The site on this TIGR02450 family Trp-rich protein, from Pseudomonadota, poses a problem of mixed chemistry. Leucines and a tryptophan lie close to glutamates and lysines across its strands and loops, so a binder has to cover greasy surface while accommodating charges of both signs.

Target sequence: MASKTCEAAVTSISPAVRFAQSNRVSPKKLLLSKWTAVQPERKEKHFLVTKVFEPEIVGQAIVEIELEAAMTGRKVCMPWRELKSRERWRQGWL

Starting design, an 86-residue minibinder: QPLSAEEAAKIYFRIYKQNSPKVKKQVVKKAAKFKSDYPPGFGAAFYQAMLKIAKKNPDDKEAKKFLKAFEKEVKKDPELAKYLNQ

Folding the sequences together gives this model.
Amino acid sequence: MASKTCEAAVTSISPAVRFAQSNRVSPKKLLLSKWTAVQPERKEKHFLVTKVFEPEIVGQAIVEIELEAAMTGRKVCMPWRELKSRERWRQGWL
Amino acid sequence: QPLSAEEAAKIYFRIYKQNSPKVKKQVVKKAAKFKSDYPPGFGAAFYQAMLKIAKKNPDDKEAKKFLKAFEKEVKKDPELAKYLNQ
Repeated sequence: MASKTCEAAVTSISPAVRFAQSNRVSPKKLLLSKWTAVQPERKEKHFLVTKVFEPEIVGQAIVEIELEAAMTGRKVCMPWRELKSRERWRQGWL
Repeated sequence: QPLSAEEAAKIYFRIYKQNSPKVKKQVVKKAAKFKSDYPPGFGAAFYQAMLKIAKKNPDDKEAKKFLKAFEKEVKKDPELAKYLNQ
């Protein structure tokens, strides 16, 4: 067997069900919110939103955010909507 | 591995030091809400960890400012102020 853990930590949820399930995220409440990576890499499991890039342009442009890995201090920029994915993120430091 | 109160304190001190005054105020407010966002005892442990960090780094004026601001913010809520006396 090439992998003994191929059944993974993810339960028997179909892709369609996971796309329909999302974290409730408000960009107004993101600053300093706590997040857990579902599949952590490099021991970077816990993150904190340290910056919210608000648009000054006409209307409600997509806002990028900066997350900081709690243990390493590494900073990652991404669209805030990435936090909606329950396949990648859980709210809180779990 | 879940984060301990000590690890959380180290993170909040680092974030406080590295950010603008506006963000520093938000960091203090979020830290003060640990009692309401965490099980009983975590907030007290977080405060004790902040005291330890400040004591070990007596020349770190930013750490002392954060601690003082945290205590002031917690005292605004009588329910939160109780755990400062633990």

The structures and the effects on binding described here are plausible estimates from a structure prediction model, and none has been measured. Each design mutates the binder and is compared with the running best, which is initially the starting design.

## Design 1: Arg14→Glu

Q: What happens when Arg14→Glu reverses a charge in the binder's first helix?

A: Predicted affinity falls. Arg14 forms a salt bridge with the target's Glu68 and a hydrogen bond to the backbone of its Ala70. With glutamate, the model finds no reliable bound arrangement, plausibly because an acid now faces an acid.

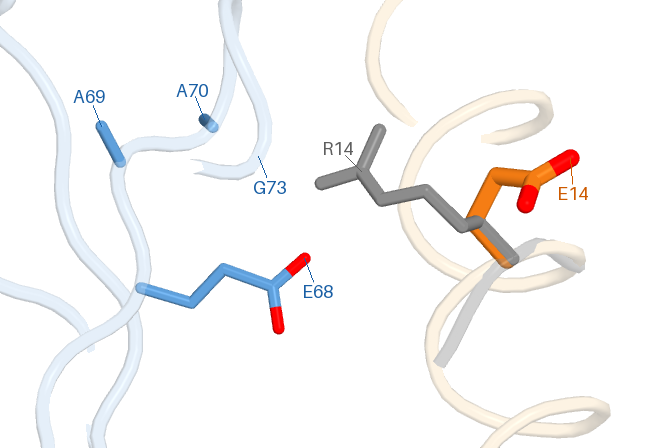
Arg14→Glu overlaid on the earlier pose near the target's Glu68 and Ala70, with the old side chain gray, the new one orange and target residues blue. Throughout, dashed lines are the polar contacts of just the one model drawn; the text goes by what most predictions agree on, which may be fewer bonds.

## Design 2: Arg14→Ser

Q: How does a small, neutral side chain fare, with Arg14→Ser?

A: The modelled interaction gets weaker, and the binder's placement becomes uncertain. Serine is uncharged and probably too short to reach the target's Glu68 or Ala70, so repulsion need not be the whole problem at this position.

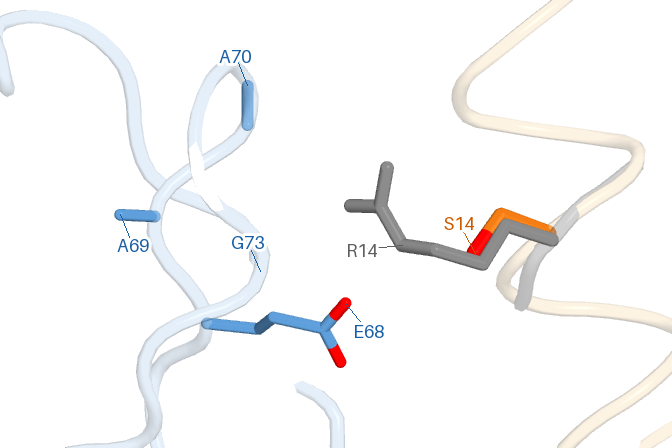
Arg14→Ser overlaid on the earlier pose, beside the target's Glu68 and Ala70.

## Design 3: Arg14→Asn

Q: What does the amide introduced by Arg14→Asn do?

A: This mutation is predicted to be harmful, and no dependable pose emerges. Asparagine can donate hydrogen bonds, but it lacks the length and charge that let arginine pair with the target's Glu68.

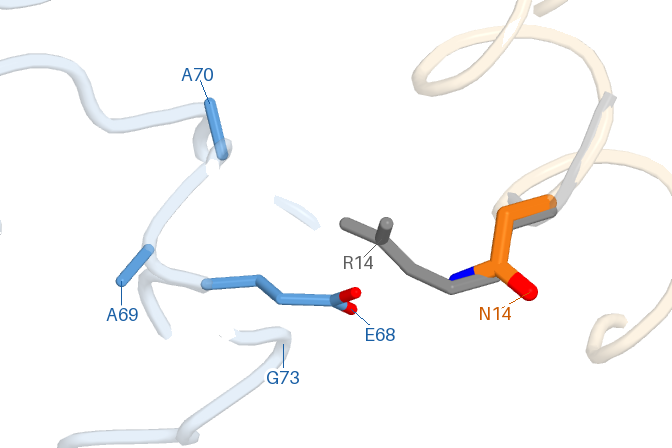
Arg14→Asn on the earlier pose, with the target's Glu68 and Ala70.

## Design 4: Arg14→Tyr

Q: Can a large aromatic side chain serve here, as in Arg14→Tyr?

A: Predicted binding is reduced, with no trustworthy model of the complex. Tyrosine offers reach and a hydroxyl, but a rigid, neutral ring seems a poor substitute for arginine's links to the target's Glu68 and Ala70.

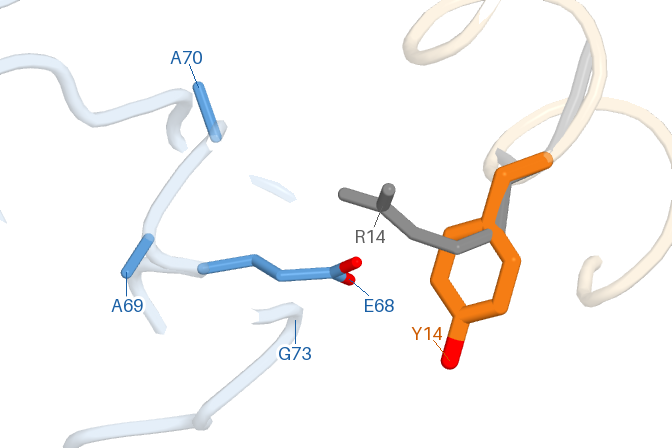
Arg14→Tyr superimposed on the earlier pose, near the target's Glu68 and Ala70.

## Design 5: Ile11→Glu

Q: What follows from Ile11→Glu, about a turn earlier in the same helix?

A: Predicted affinity drops. The binder's Ile11 rests against the target's Ala70 and Trp93, whereas the glutamate variant cannot be placed with confidence. Burying a carboxylate against such nonpolar surface would cost it its surrounding water, which may explain the loss.

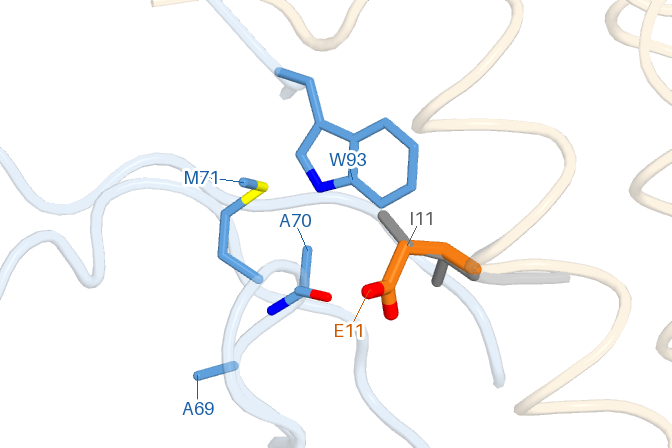
Ile11→Glu overlaid on the earlier pose, by the target's Ala70, Met71 and Trp93.

## Design 6: Phe13→Ala

Q: Does removing a ring from the first helix, with Phe13→Ala, matter?

A: It is predicted to be harmless. Neither side chain makes lasting contact with the target, which probably accounts for the tolerance. The binder's Tyr12 gains contact with the target's Leu48, to no evident benefit, and the mutation is not kept.

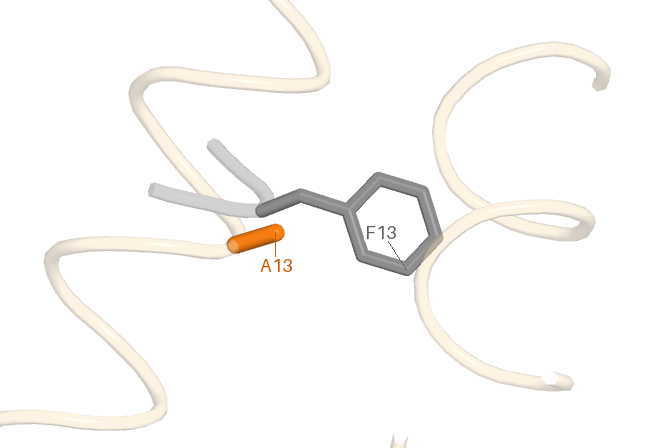
Phe13→Ala, with no target residue near enough to be drawn.

## Design 7: Lys30→Ile

Q: How does Lys30→Ile, in the binder's second helix, turn out?

A: The modelled interaction weakens. Lys30 lies against the target's Leu32, so a hydrophobic replacement might seem suitable, yet the pose becomes unreliable. Branched isoleucine may be unable to mimic lysine's flexible stem and water-friendly tip.

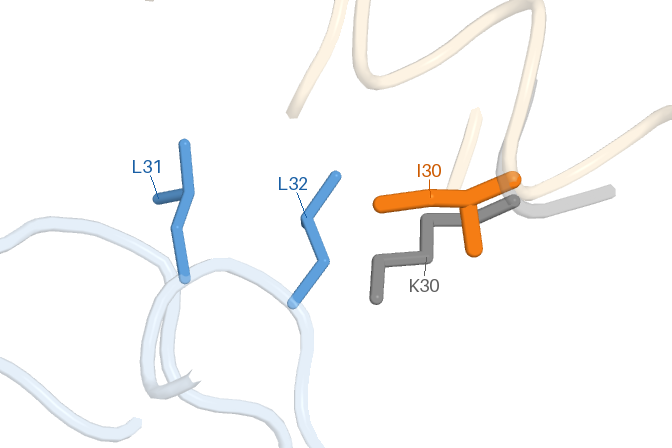
Lys30→Ile beside the target's Leu31 and Leu32.

## Design 8: Arg14→Val

Q: What is the effect of a compact hydrophobic residue, with Arg14→Val?

A: Predicted binding is reduced, and the docking is left in doubt. Valine's side chain can form neither the salt bridge to the target's Glu68 nor the hydrogen bond to its Ala70, the likely cause of the decline.

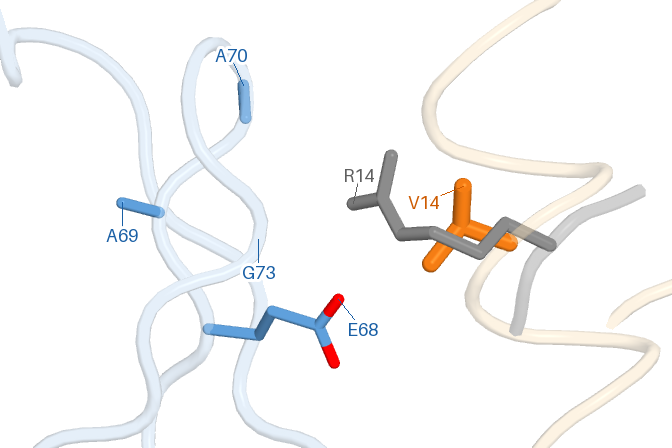
Arg14→Val near the target's Glu68, Ala69 and Ala70.

## Design 9: Tyr38→Arg

Q: What does Tyr38→Arg do in the loop after the binder's second helix?

A: Predicted binding is essentially unchanged, although the pose shifts. Tyr38 leans on the target's Lys34, while arginine finds no steady partner. The binder's Val23 picks up the target's Leu31, but binder residues Leu3 and Ile11 lose the target's His46 and Ala70, respectively. Gains and losses may roughly cancel, and the starting design remains the running best.

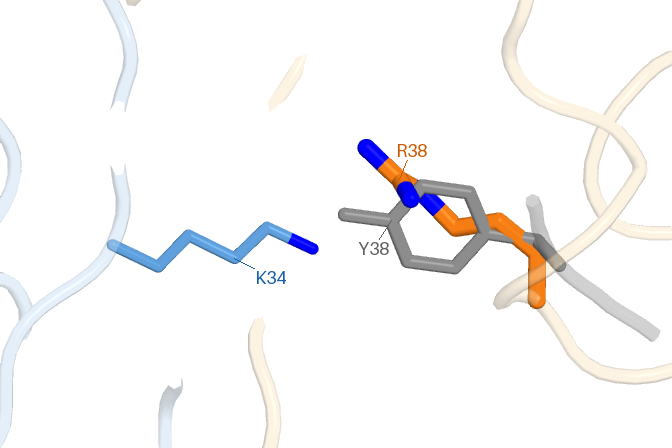
Tyr38→Arg near the target's Lys34, with the old binder laid onto the new pose.

## Design 10: Pro2→Thr

Q: What comes of Pro2→Thr, in the binder's N-terminal loop?

A: The mutation is predicted to be harmful, leaving no convincing pose. Pro2 only grazes the target's His46 and Leu94, so the contacts do little to explain this. Proline's rigidity may help position the neighbouring Leu3.

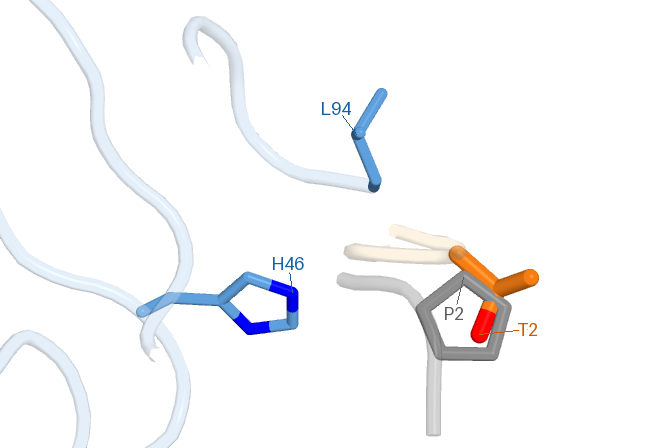
Pro2→Thr overlaid on the earlier pose, near the target's His46 and Leu94.

## Design 11: Tyr12→Leu

Q: Can leucine stand in for a ring in the first helix, with Tyr12→Leu?

A: Predicted affinity falls. The binder's Tyr12 sits against the target's Trp93, and with leucine the bound geometry is uncertain. A broad aromatic side chain may complement tryptophan better than a smaller aliphatic one.

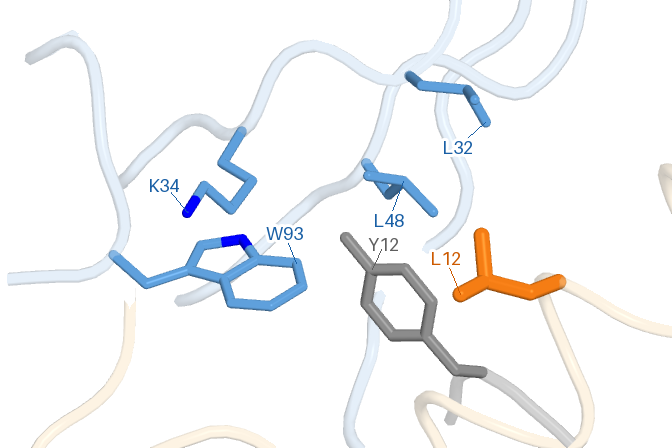
Tyr12→Leu among the target's Leu32, Lys34, Leu48 and Trp93.

## Design 12: Arg14→His

Q: How does an imidazole perform, with Arg14→His?

A: The modelled interaction gets weaker, and the model settles on no clear placement. Histidine is shorter than arginine and mostly uncharged at neutral pH, so it is unlikely to sustain the salt bridge with the target's Glu68.

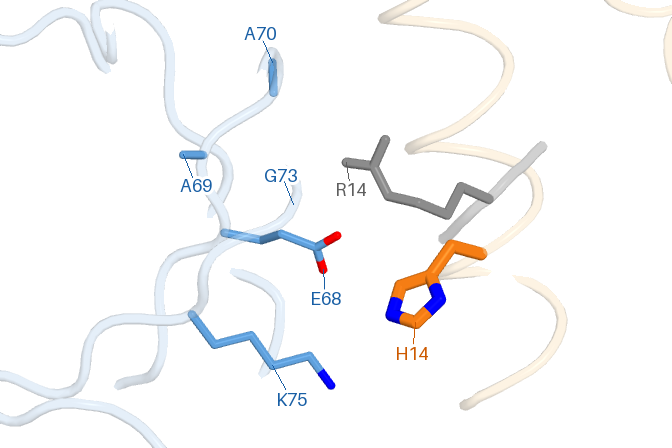
Arg14→His near the target's Glu68, Ala70 and Lys75.

## Design 13: Arg14→Leu

Q: What about Arg14→Leu, which brings in a good helix former?

A: This is predicted to be harmful, with the pose unresolved. Leucine suits a helix, but its side chain has nothing polar to offer the target's Glu68 or the backbone of Ala70. Helix propensity alone appears insufficient.

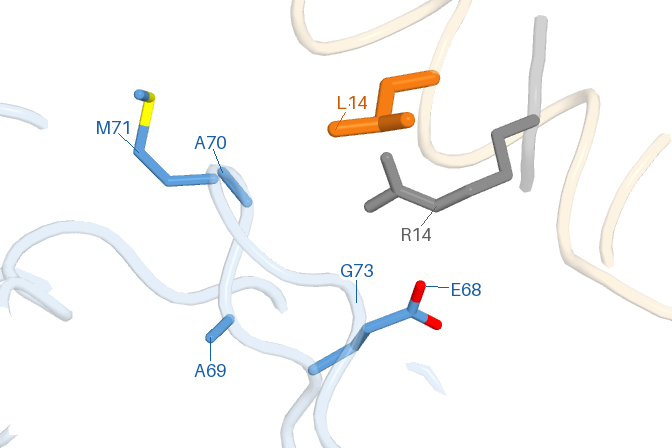
Arg14→Leu beside the target's Glu68, Ala70 and Met71.

## Design 14: Leu3→Ile

Q: Does the change of branching in Leu3→Ile matter in the N-terminal loop?

A: Predicted binding stays about the same. Isoleucine nestles against the target's His46 and Trp93 just as leucine does, suggesting that hydrophobic bulk matters more here than exact shape. The running best keeps Leu3.

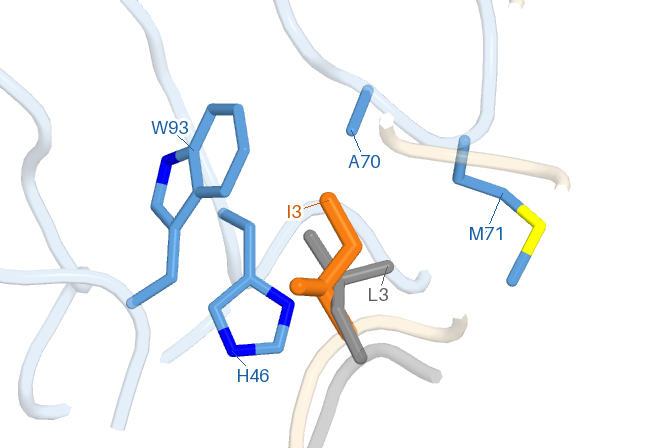
Leu3→Ile with the target's His46, Ala70, Met71 and Trp93.

## Design 15: Arg14→Gln

Q: What does a long, flexible amide achieve, with Arg14→Gln?

A: Predicted affinity falls, and the complex cannot be modelled with assurance. Glutamine retains some reach and can donate hydrogen bonds, but it cannot form a salt bridge with the target's Glu68. Every replacement tried at this position lacks arginine's full positive charge, which may be their shared weakness.

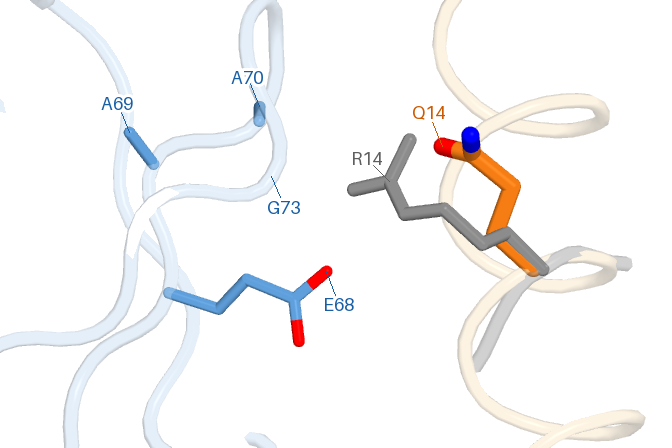
Arg14→Gln laid onto the earlier pose, by the target's Glu68 and Ala70.

## Design 16: Gln18→Arg

Q: What happens when Gln18→Arg adds a charge further along the first helix?

A: The modelled interaction gets much stronger. Gln18 merely brushes the target's Glu68, whereas Arg18 forms a salt bridge with it, and the binder's Ile11 now contacts that glutamate too. Arg18 also comes close to the like charge of the target's Lys75, but the attraction apparently outweighs any repulsion. This design becomes the running best.

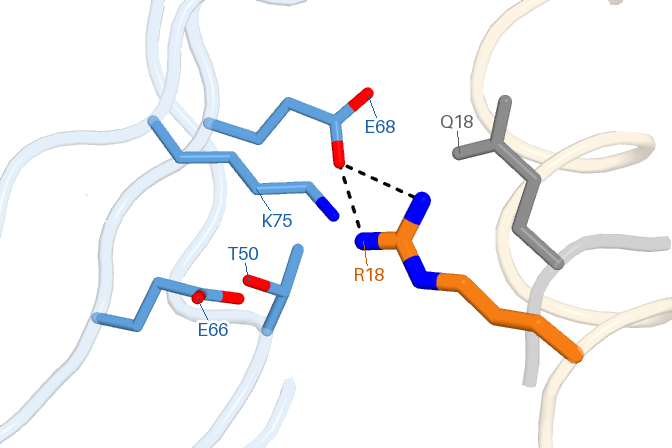
Gln18→Arg among the target's Thr50, Glu66, Glu68 and Lys75.

## Design 17: Lys30→Leu

Q: With Arg18 in place, how does Lys30→Leu fare in the second helix?

A: Predicted binding is greatly reduced. Lysine's contact with the target's Leu32 gives way to a complex with no dependable pose. Leucine favors helices more than isoleucine does, yet both fare poorly, so the trouble may be a branched, wholly nonpolar side chain at this spot.

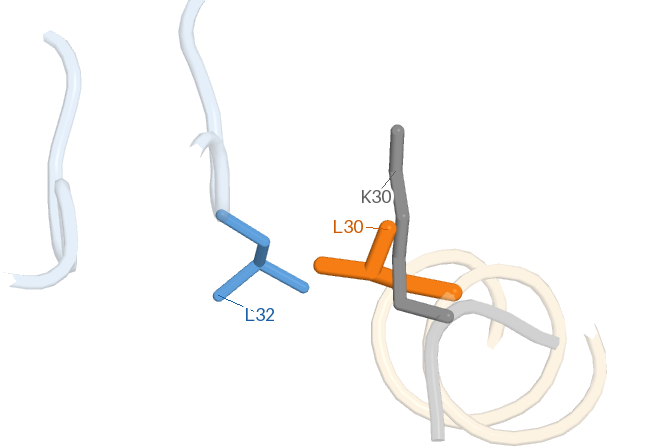
Lys30→Leu next to the target's Leu32.

## Design 18: Ile15→Val

Q: What results from trimming one carbon in the first helix, with Ile15→Val?

A: Predicted affinity rises sharply. Ile15 presses against the target's Leu48 and Thr50, while valine only skims these and the target's Leu32 and Glu68. Meanwhile, the binder's Ala8 gains contact with the target's Trp93. The smaller side chain may let the helix seat better, though the contacts do not prove it. Val15 joins Arg18 in the running best.

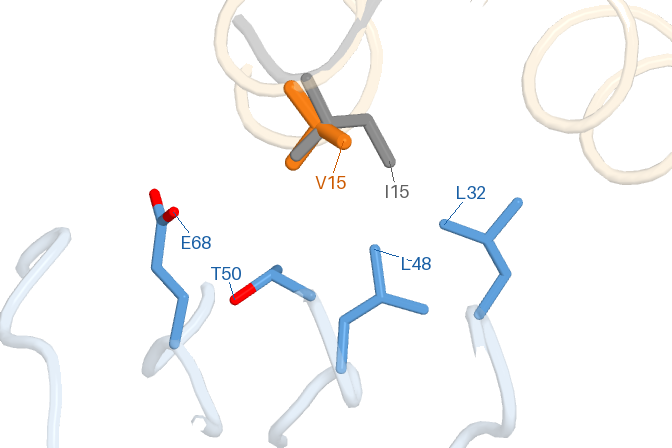
Ile15→Val among the target's Leu32, Leu48, Thr50 and Glu68.

## Design 19: Lys30→Glu

Q: On the binder carrying Arg18 and Val15, what does the charge reversal Lys30→Glu do?

A: It is predicted to be harmless. Glu30 keeps the contact with the target's Leu32 and adds a salt bridge to its Lys34, while the binder's Ala8 loses touch with the target's Trp93. Like lysine, glutamate has an unbranched stem and a charged tip, which may be what this position needs, although isoleucine and leucine were tried in different backgrounds. The mutation is not carried forward.

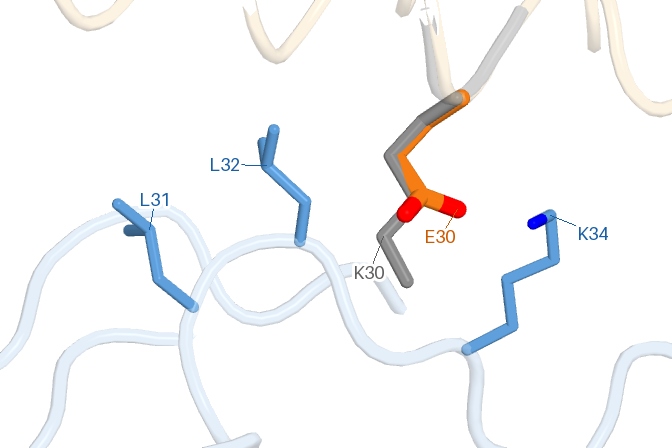
Lys30→Glu beside the target's Leu31, Leu32 and Lys34.

## The overall best design

The best design is design 18, which carries Ile15→Val/Gln18→Arg. Its predicted binding is greatly improved over the start, and its interface is modelled with confidence.

Final sequence: QPLSAEEAAKIYFRVYKRNSPKVKKQVVKKAAKFKSDYPPGFGAAFYQAMLKIAKKNPDDKEAKKFLKAFEKEVKKDPELAKYLNQ

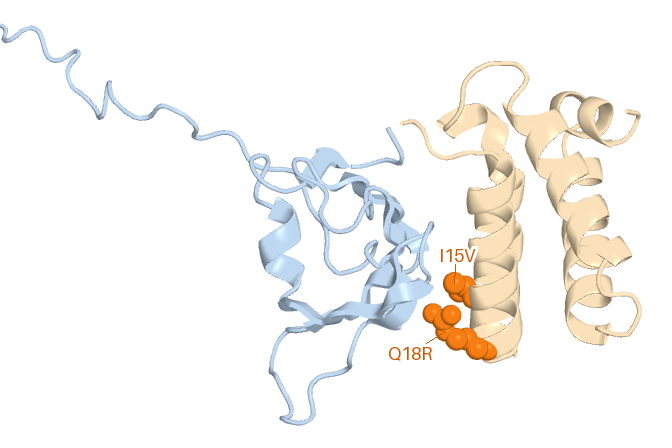
The whole final complex, with the target pale blue, the binder pale orange and the side chains of Ile15→Val/Gln18→Arg as orange spheres.

## What this target wants from a binder

Above all, the predictions favor positive charge directed at the target's Glu68, supplied by arginines at binder positions 14 and 18. Arg14 also hydrogen-bonds to the backbone of the target's Ala70, and none of the acidic, polar or hydrophobic substitutes tried matches it.

They also favor nonpolar cover for the target's Trp93, which the binder's Leu3, Ala8, Ile11, Tyr12 and Tyr38 all contact in the final model. Binder position 3 accepts leucine or isoleucine, position 11 prefers isoleucine to an acid, and position 12 prefers tyrosine to leucine. At position 15, near the target's Leu48, valine is favored over the bulkier isoleucine.

In the second helix, the binder's Val27 and Lys30 meet the target's Leu32, and its Asp37 pairs with the target's Lys34. Position 30 appears to suit a flexible, charged side chain of either sign. Binder positions 13 and 38 tolerate the replacements tried, without gain.

The changes the predictions argue against are replacing the binder's Arg14, putting an acid at position 11, swapping Tyr12 for leucine or Pro2 for threonine, and placing isoleucine or leucine at position 30.